Side-chain replacements in a nanobody directed at a MazF-family toxin

The target is the MazF-family toxin component of a toxin-antitoxin system from Limosilactobacillus.

Target sequence: MSKEYYCQGDVLYFDFGALEGNEIGGIRPAVVLSTNAYNKHTQSLIVLPVTTRGTNFNCYVPLYGYKNVHGRVNTAQIYSFSTDRARSLPIDHLTFEDFRRIRLKTMENIL

Starting nanobody, numbered sequentially rather than by an antibody scheme: EVQLVESGGGVVQPGGSLRLSCVASRILSDNDIMAWYRQTPGNQRDWLATIASGDITLYADSVKGRFTVSRDNAKNTVYLQMNSLRPEDTALYYCRDDDDGYWGQGTLVTVSS

A model of the two together, with the target as the first chain:
Amino acid sequence: MSKEYYCQGDVLYFDFGALEGNEIGGIRPAVVLSTNAYNKHTQSLIVLPVTTRGTNFNCYVPLYGYKNVHGRVNTAQIYSFSTDRARSLPIDHLTFEDFRRIRLKTMENIL
Amino acid sequence: EVQLVESGGGVVQPGGSLRLSCVASRILSDNDIMAWYRQTPGNQRDWLATIASGDITLYADSVKGRFTVSRDNAKNTVYLQMNSLRPEDTALYYCRDDDDGYWGQGTLVTVSS
């Protein structure tokens, strides 16, 4: 895909790779966690995967009211990948409130 | 547990067409993310096509314009229409439920003159 850069809070279909087993990987929506400056200068994204199924865990943050994305953000699975793994243009952009909640939850998993 | 069963593979000459089917053991909905992959011996499985929420379709550059993914939720089936087949398309083709990570057993496609 030929793209300039992706914005923090964008949601897009992203290739998580790692297709062994029954979990983790494949093409799914991803939330861009990394800053616009990081995304532009590194040609990489720090992303969190979105799942529509599975057990509700404390680390999951549900998304409501978006045009295209459905599911829950897994804040415990932080990935830094090349933008070459992007499989769509952004399909949604998170509200300030949803992004803030996701960022806080992600930090809680690390601190 | 979800089972996925692919069918429709076979031997075809270059330039030919095949339609693969993937039948799921559970009810499929418009919110499911279903995908097709292929694999040659000794290599990782390559992503080919995805059909996702709202019937959004996504394709790898190598198959864009030649392959079309679709689904019929009433039949719990996902399809891959493959046109203008080339020898390099020879592979074992897998259906995957990308949300839950379940794989089918694969169906072999051989393109040879």

All structures and binding outcomes described here are computed predictions, not measurements.

1. The first trial, S29R/D99F, is inferior by the score to the starting design, which remains the current lead. In the binder's CDR3, D99 forms a hydrogen bond with target T52. Phenylalanine still lies against target T52 and R53 but cannot make that bond, and binder D100 stops resting against R53. The new CDR1 arginine only grazes T52. Lost polar contact is a plausible cause, although the two replacements cannot be separated.

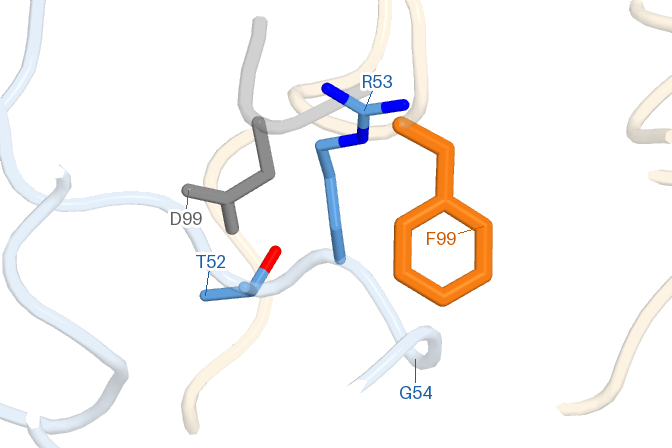
D99F beside target T52, R53 and G54, with the old binder laid onto the new pose, the old side chain in gray, the new in orange and target residues in blue. Each close-up shows one of several predicted models, with close polar atoms joined by dashes; some don't hold up in repeat predictions, and the text doesn't count them.

2. A52G, in CDR2, is superior by the score and becomes the current lead. The alanine rests on target Y13, whereas glycine hardly reaches it. Since the design improves with less contact here, removing the methyl group may let the loop settle more comfortably against the target, or allow a backbone shape that suits glycine.

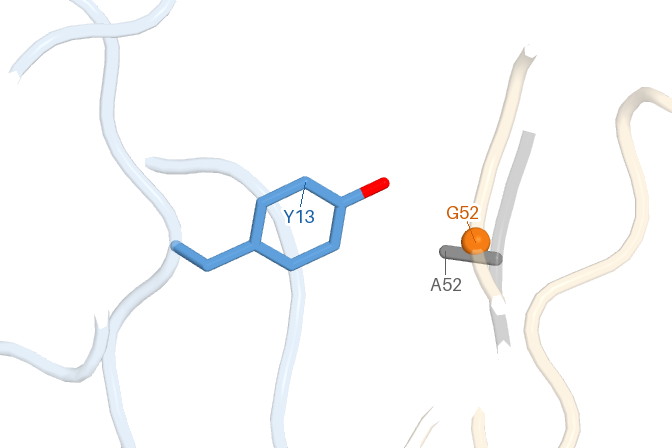
A52G and target Y13.

3. G52V is far inferior by the score, and glycine stays. No reliable binding arrangement is predicted, so the new contacts cannot be read. Valine branches close to the backbone, and its failure fits the inference that there is little room beside target Y13.

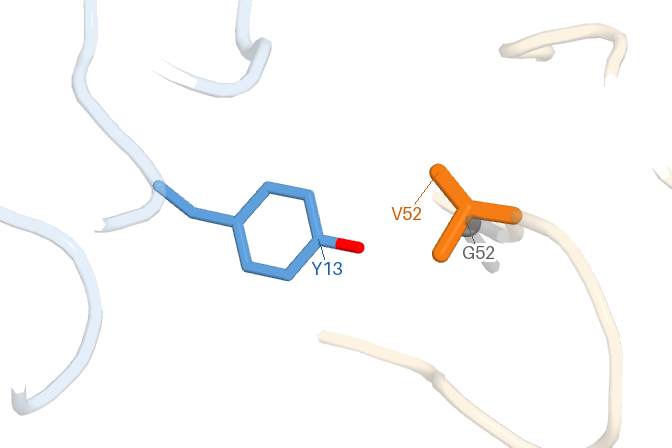
G52V next to target Y13.

4. With T50K/D99N, the design falls far below the current lead by the score and cannot be placed on the target with confidence. In the lead, binder T50 in CDR2 brushes target I27, while binder D99 forms a salt bridge with target R28 and hydrogen bonds with T51 and T52. Lysine brings a long, charged chain toward a hydrophobic residue, and asparagine removes the charge that pairs with R28. Either could be responsible.

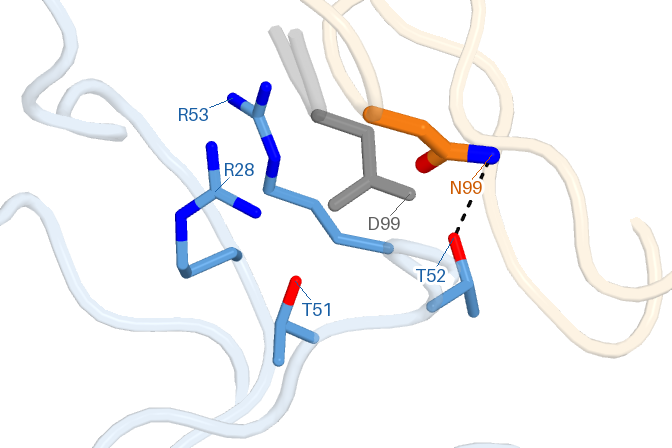
D99N with target R28, T51, T52 and R53.

5. I56D gives a far inferior design by the score, with no dependable model of the complex. This CDR2 isoleucine lies against target Y13, N68 and I91, a partly hydrophobic patch. Aspartate offers less nonpolar surface and is costly to withdraw from water without a positive partner, which probably explains the loss.

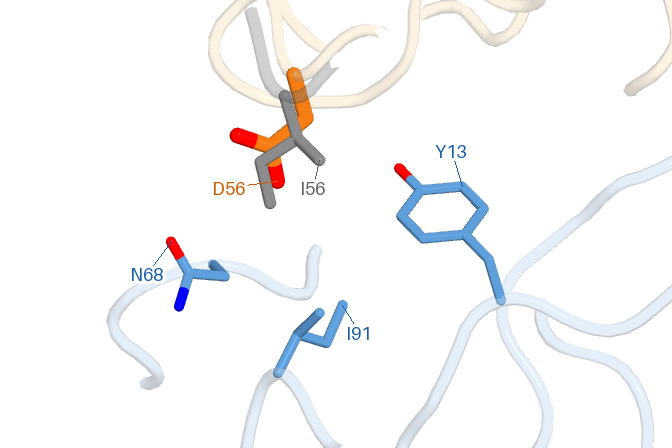
I56D among target Y13, N68 and I91.

6. The CDR3 replacement R96K is inferior by the score. The lead's arginine has only light contact with target G25 and G26. Lysine reaches target L19, but its positive charge sits close to target R28. Repulsion may outweigh the new contact, and arginine is retained.

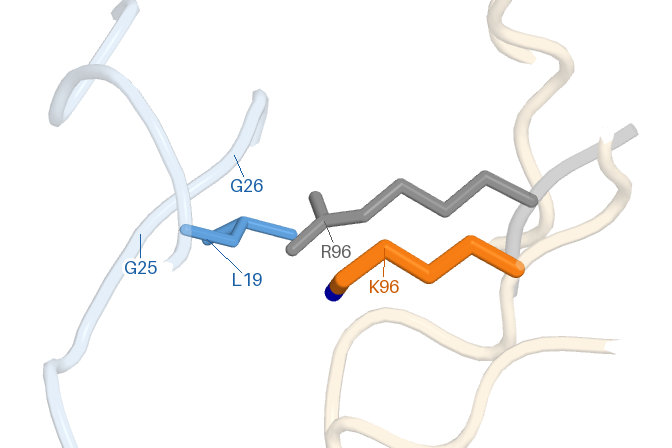
R96K near target L19, G25 and G26.

7. N31L/T50I ranks as far inferior by the score and is discarded. In CDR1, leucine lies against target H70 just as asparagine does, while isoleucine at binder position 50 turns a faint contact with target I27 into a fuller one. These contacts do not explain the drop. Both trials that enlarge T50 fare very badly, hinting at limited space, but each includes another replacement.

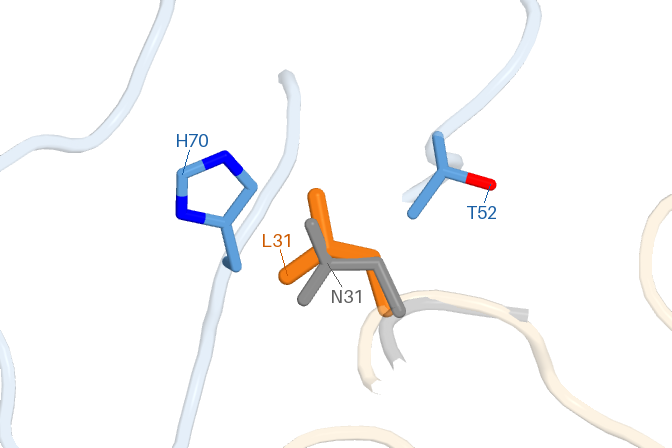
N31L with target T52 and H70.

8. The CDR2 pair S53Q/G54F proves superior by the score and is carried forward. Glutamine keeps the backbone hydrogen bond that serine makes with target Y13, and also leans on target H70 and bonds to its backbone. Where glycine has no lasting contact, phenylalanine spreads over the target loop of K67, N68, V69 and H70. Binder I33 also gains contact with Y13. The broader coverage appears to outweigh the loss of binder D99's hydrogen bonds to target T51 and T52, although this trial cannot divide the credit.

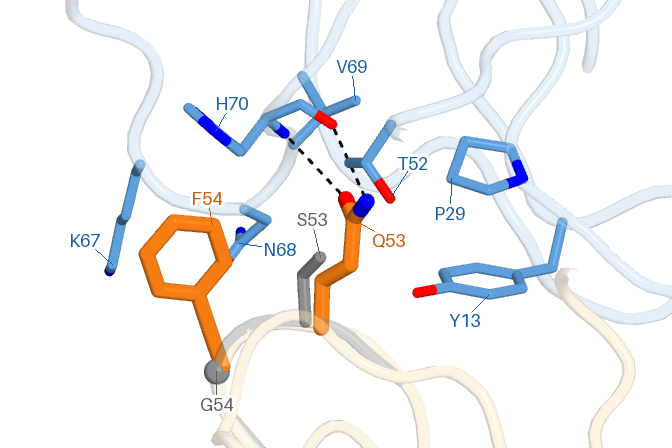
S53Q/G54F with target Y13, P29, T52 and the stretch from K67 to H70.

9. By the score, N31G/F54D is inferior to the current lead and is not kept. Aspartate forms a hydrogen bond with target H70 but gives up the ring's coverage of K67 to H70. Glycine at binder position 31 leaves H70 and only skims target T52. Binder I33 and I56 also lose contact with target Y13 and N68, respectively. A polar bond seems a poor exchange for so much surface, though both replacements may contribute.

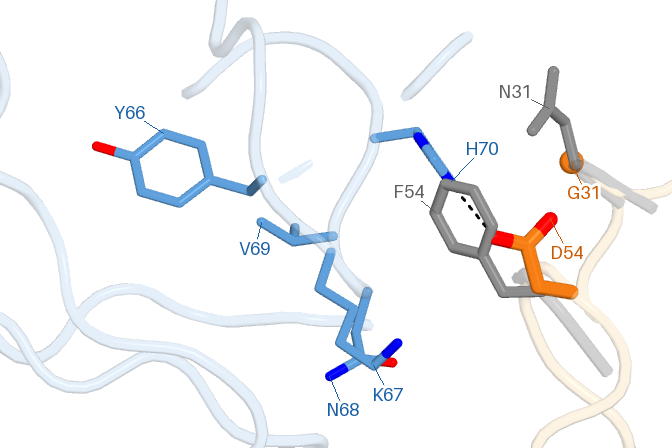
F54D/N31G beside target Y66, K67, N68, V69 and H70.

10. I33G, in CDR1, is inferior by the score, so isoleucine remains. Its side chain rests against target Y13 and R28, and glycine keeps neither contact. Binder D99 regains a hydrogen bond with target T52 but loses its contact and salt bridge with R53. The isoleucine probably both fills space and helps to position the neighbouring CDR3.

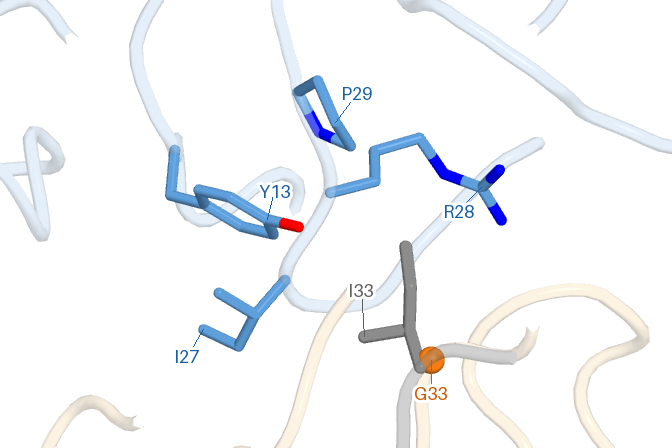
I33G with target Y13, I27, R28 and P29.

11. N31L/D99E yields a superior design by the score, which takes over as the current lead. Leucine preserves the contact with target H70. In the previous lead, binder D99 forms a salt bridge with target R53 and a backbone hydrogen bond with R28. Glutamate, longer by a methylene group, keeps that hydrogen bond and still lies along R53, but pairs its charge with R28 and bonds to target T51 and to both the side chain and backbone of T52. Binder D98 also gains contact with target I27. The added reach is the likelier source of the improvement, but neither replacement is tested alone.

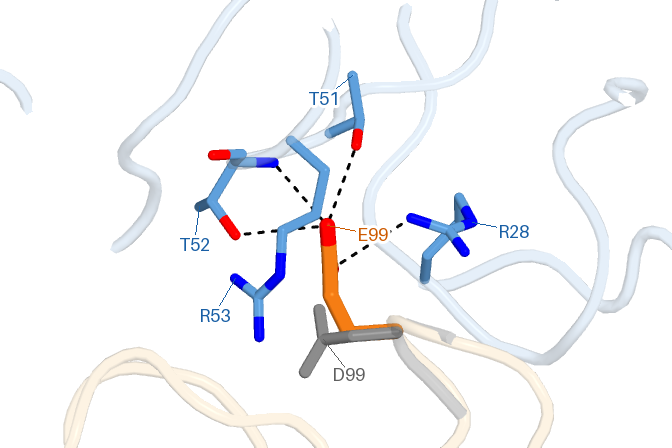
D99E amid target R28, T51, T52 and R53.

12. D100N is about level with the current lead by the score and is not adopted. The CDR3 aspartate rests on target R53 and forms a salt bridge with it, whereas asparagine makes only glancing contact. Binder E99 gains a hydrogen bond to the R53 backbone. That bond may compensate, or the salt bridge may add little because binder D32 also pairs with R53.

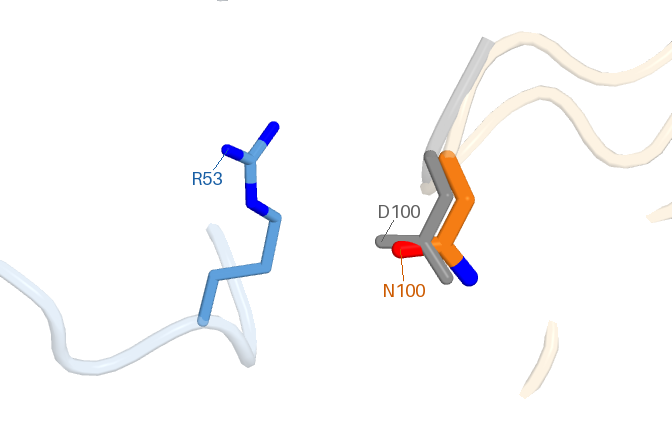
D100N and target R53.

13. The combination L58Y/D100N is inferior by the score, leaving the lead unchanged. The changes around target R53 repeat those of trial 12, where D100N alone makes little difference, so L58Y is the probable cause. This CDR2 leucine touches target Y13 and S88, and tyrosine extends the contact to I91. The added contact does not account for the decline, though the larger, rigid ring may fit less well.

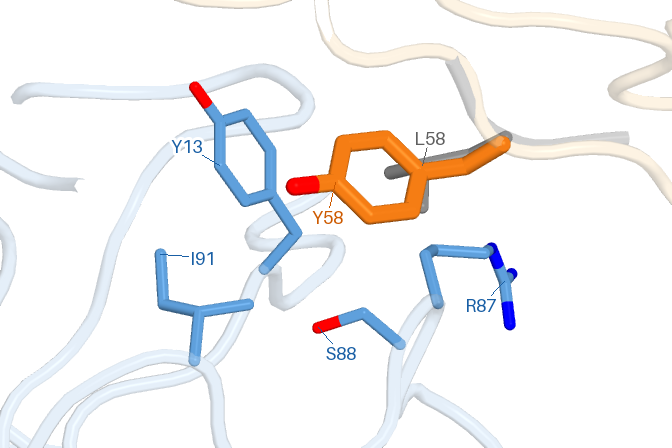
L58Y with target Y13, R87, S88 and I91.

14. M34L/D98E is roughly equivalent by the score, and the current lead stands. Neither methionine nor leucine at CDR1 position 34 engages the target consistently. In CDR3, glutamate retains the aspartate's contacts with target G26 and I27 and its backbone hydrogen bond with R28, and adds a bond to the I27 backbone. Binder E99 also bonds to the backbone of target R53. These extra bonds bring no evident gain in predicted binding.

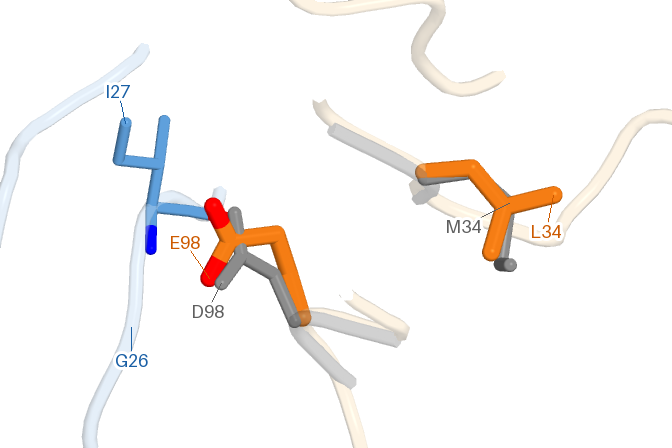
D98E/M34L with target G26 and I27.

15. The reversion F54G is inferior by the score, and phenylalanine is kept. Glycine abandons the target loop from K67 to H70, and binder L31 also loses contact with H70. New hydrogen bonds, from the backbone of binder D30 to target R53 and from binder D32 to H70, apparently fail to compensate. This single replacement shows that the phenylalanine contributes in its own right.

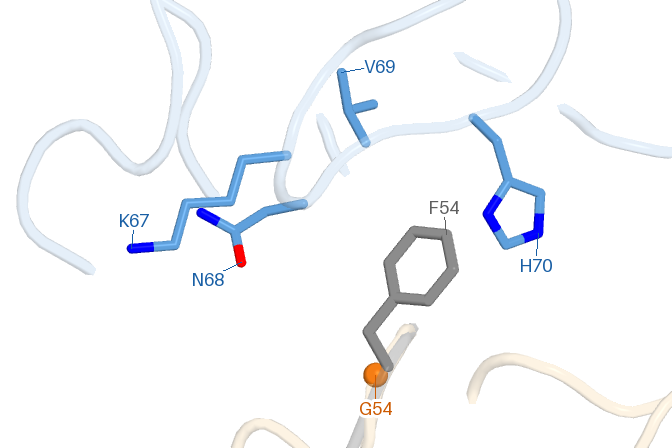
F54G beside target K67, N68, V69 and H70.

16. G52T leaves the design far inferior by the score and is set aside. The binder's new threonine presses against target Y13, but binder I33 loses its contact with that tyrosine and binder Q53 loses its backbone hydrogen bond to it. Binder L31 also leaves target H70, while E99 gains a bond to the target's R53 backbone. Together with the alanine and valine results, this suggests that a side chain here holds the surrounding residues away from Y13.

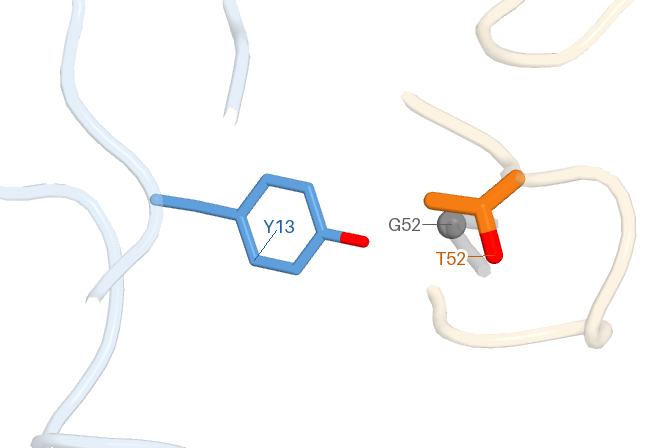
G52T next to target Y13.

17. F54G/E99D scores as inferior and does not displace the current lead. Glycine again gives up the target's K67 to H70 loop. The shorter aspartate still touches target R53 but loses the salt bridge with R28 and the hydrogen bonds with R28, T51 and T52, and binder D98 no longer rests on target I27. These contacts favor glutamate, but F54G is already inferior alone, so the cost of E99D is unresolved.

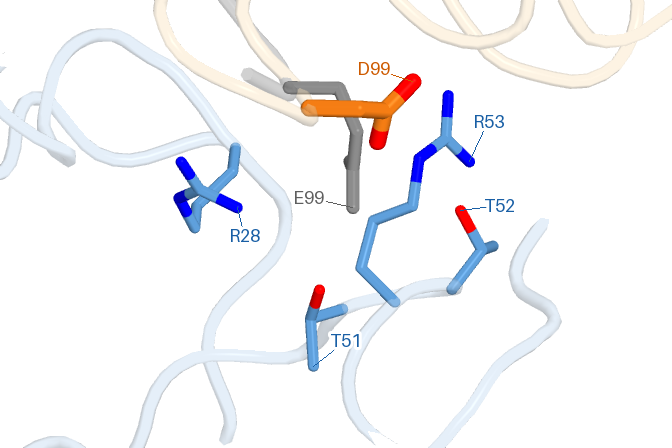
E99D with target R28, T51, T52 and R53.

18. L31W/G52Y is far inferior by the score, and its position on the target is too uncertain to interpret. Large aromatic groups replace the leucine beside target H70 and the glycine beside target Y13. Crowding at binder position 52 would agree with every other variant there, but the tryptophan's share is unknown.

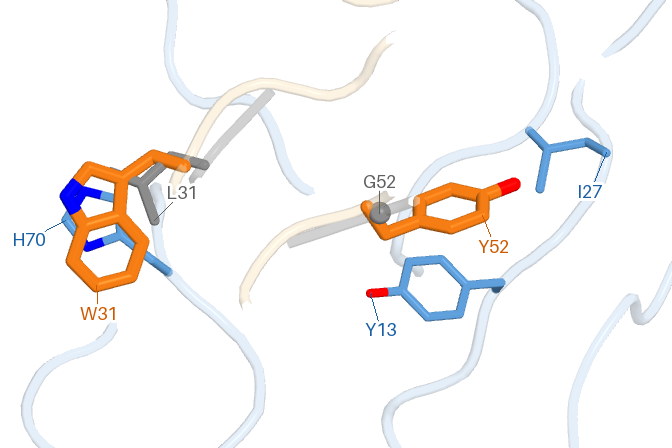
G52Y/L31W near target Y13, I27 and H70.

19. I33F/E99Y is inferior by the score and is not carried forward. Phenylalanine keeps the contacts with target Y13 and R28 and extends to P29 and T52. Tyrosine lies against target R28, T51 and R53 and bonds to the backbone of T52 and R53, but lacks glutamate's salt bridge with R28 and hydrogen bond with T51. Elsewhere, binder Q53 gains a hydrogen bond with target H70, binder D97 pairs with target R53, and binder R26 no longer sits near that like charge. Binder L31 and D98 lose contact with target H70 and I27, respectively. The missing charge or the added bulk could be responsible.

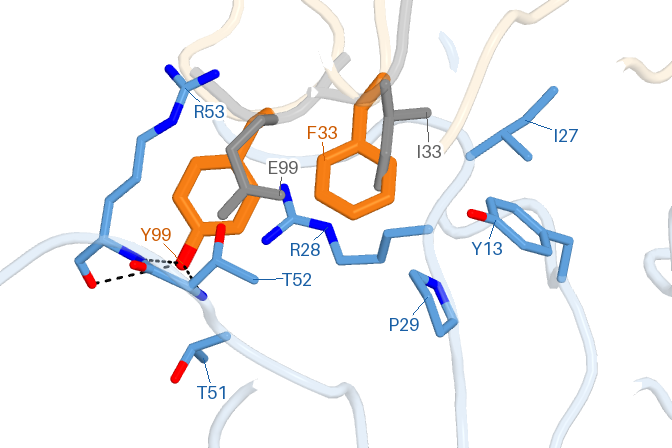
E99Y/I33F with target Y13, I27, R28, P29, T51, T52 and R53.

The best design overall is that of trial 11, carrying N31L/A52G/S53Q/G54F/D99E. It is far superior to the starting design by the score, and its interface is predicted with confidence.

Final sequence: EVQLVESGGGVVQPGGSLRLSCVASRILSDLDIMAWYRQTPGNQRDWLATIGQFDITLYADSVKGRFTVSRDNAKNTVYLQMNSLRPEDTALYYCRDDEDGYWGQGTLVTVSS

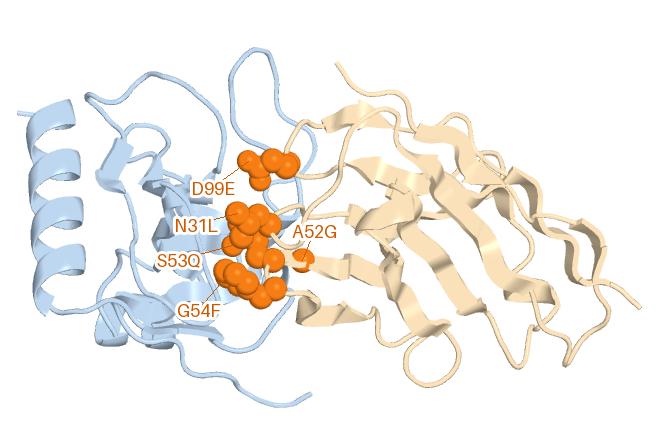
The whole final complex, with the target in pale blue, the binder in pale orange and side chains that differ from the start as orange spheres.

Against this target, the predictions favor a close, largely nonpolar fit around Y13. Binder position 52 does best as glycine, apparently making room for binder I33 and the backbone of Q53 to meet the tyrosine. Binder I56 and L58 supply aliphatic contact nearby, and framework W47 rests on target I27 and R87. The target's K67 to H70 loop is best covered by phenylalanine at binder position 54, supported by L31 and Q53 near H70.

Around target R28 and R53, the predictions favor acidic side chains. Glutamate at binder position 99 reaches R28, T51 and T52 together, although its benefit is inferred from paired replacements. Binder D98 lies along target G26 and I27, and binder D32 and D100 pair with R53, with the charge at position 100 appearing dispensable.

The predictions disfavor side chains at binder position 52, especially branched ones, along with aspartate at 56, glycine at 33 or 54, and lysine at 96. With less certainty, they also disfavor larger residues at 50 and 58 and uncharged residues at 99. Extra contact is expected to help only where there is room for it and the neighbouring interactions are not unduly disturbed.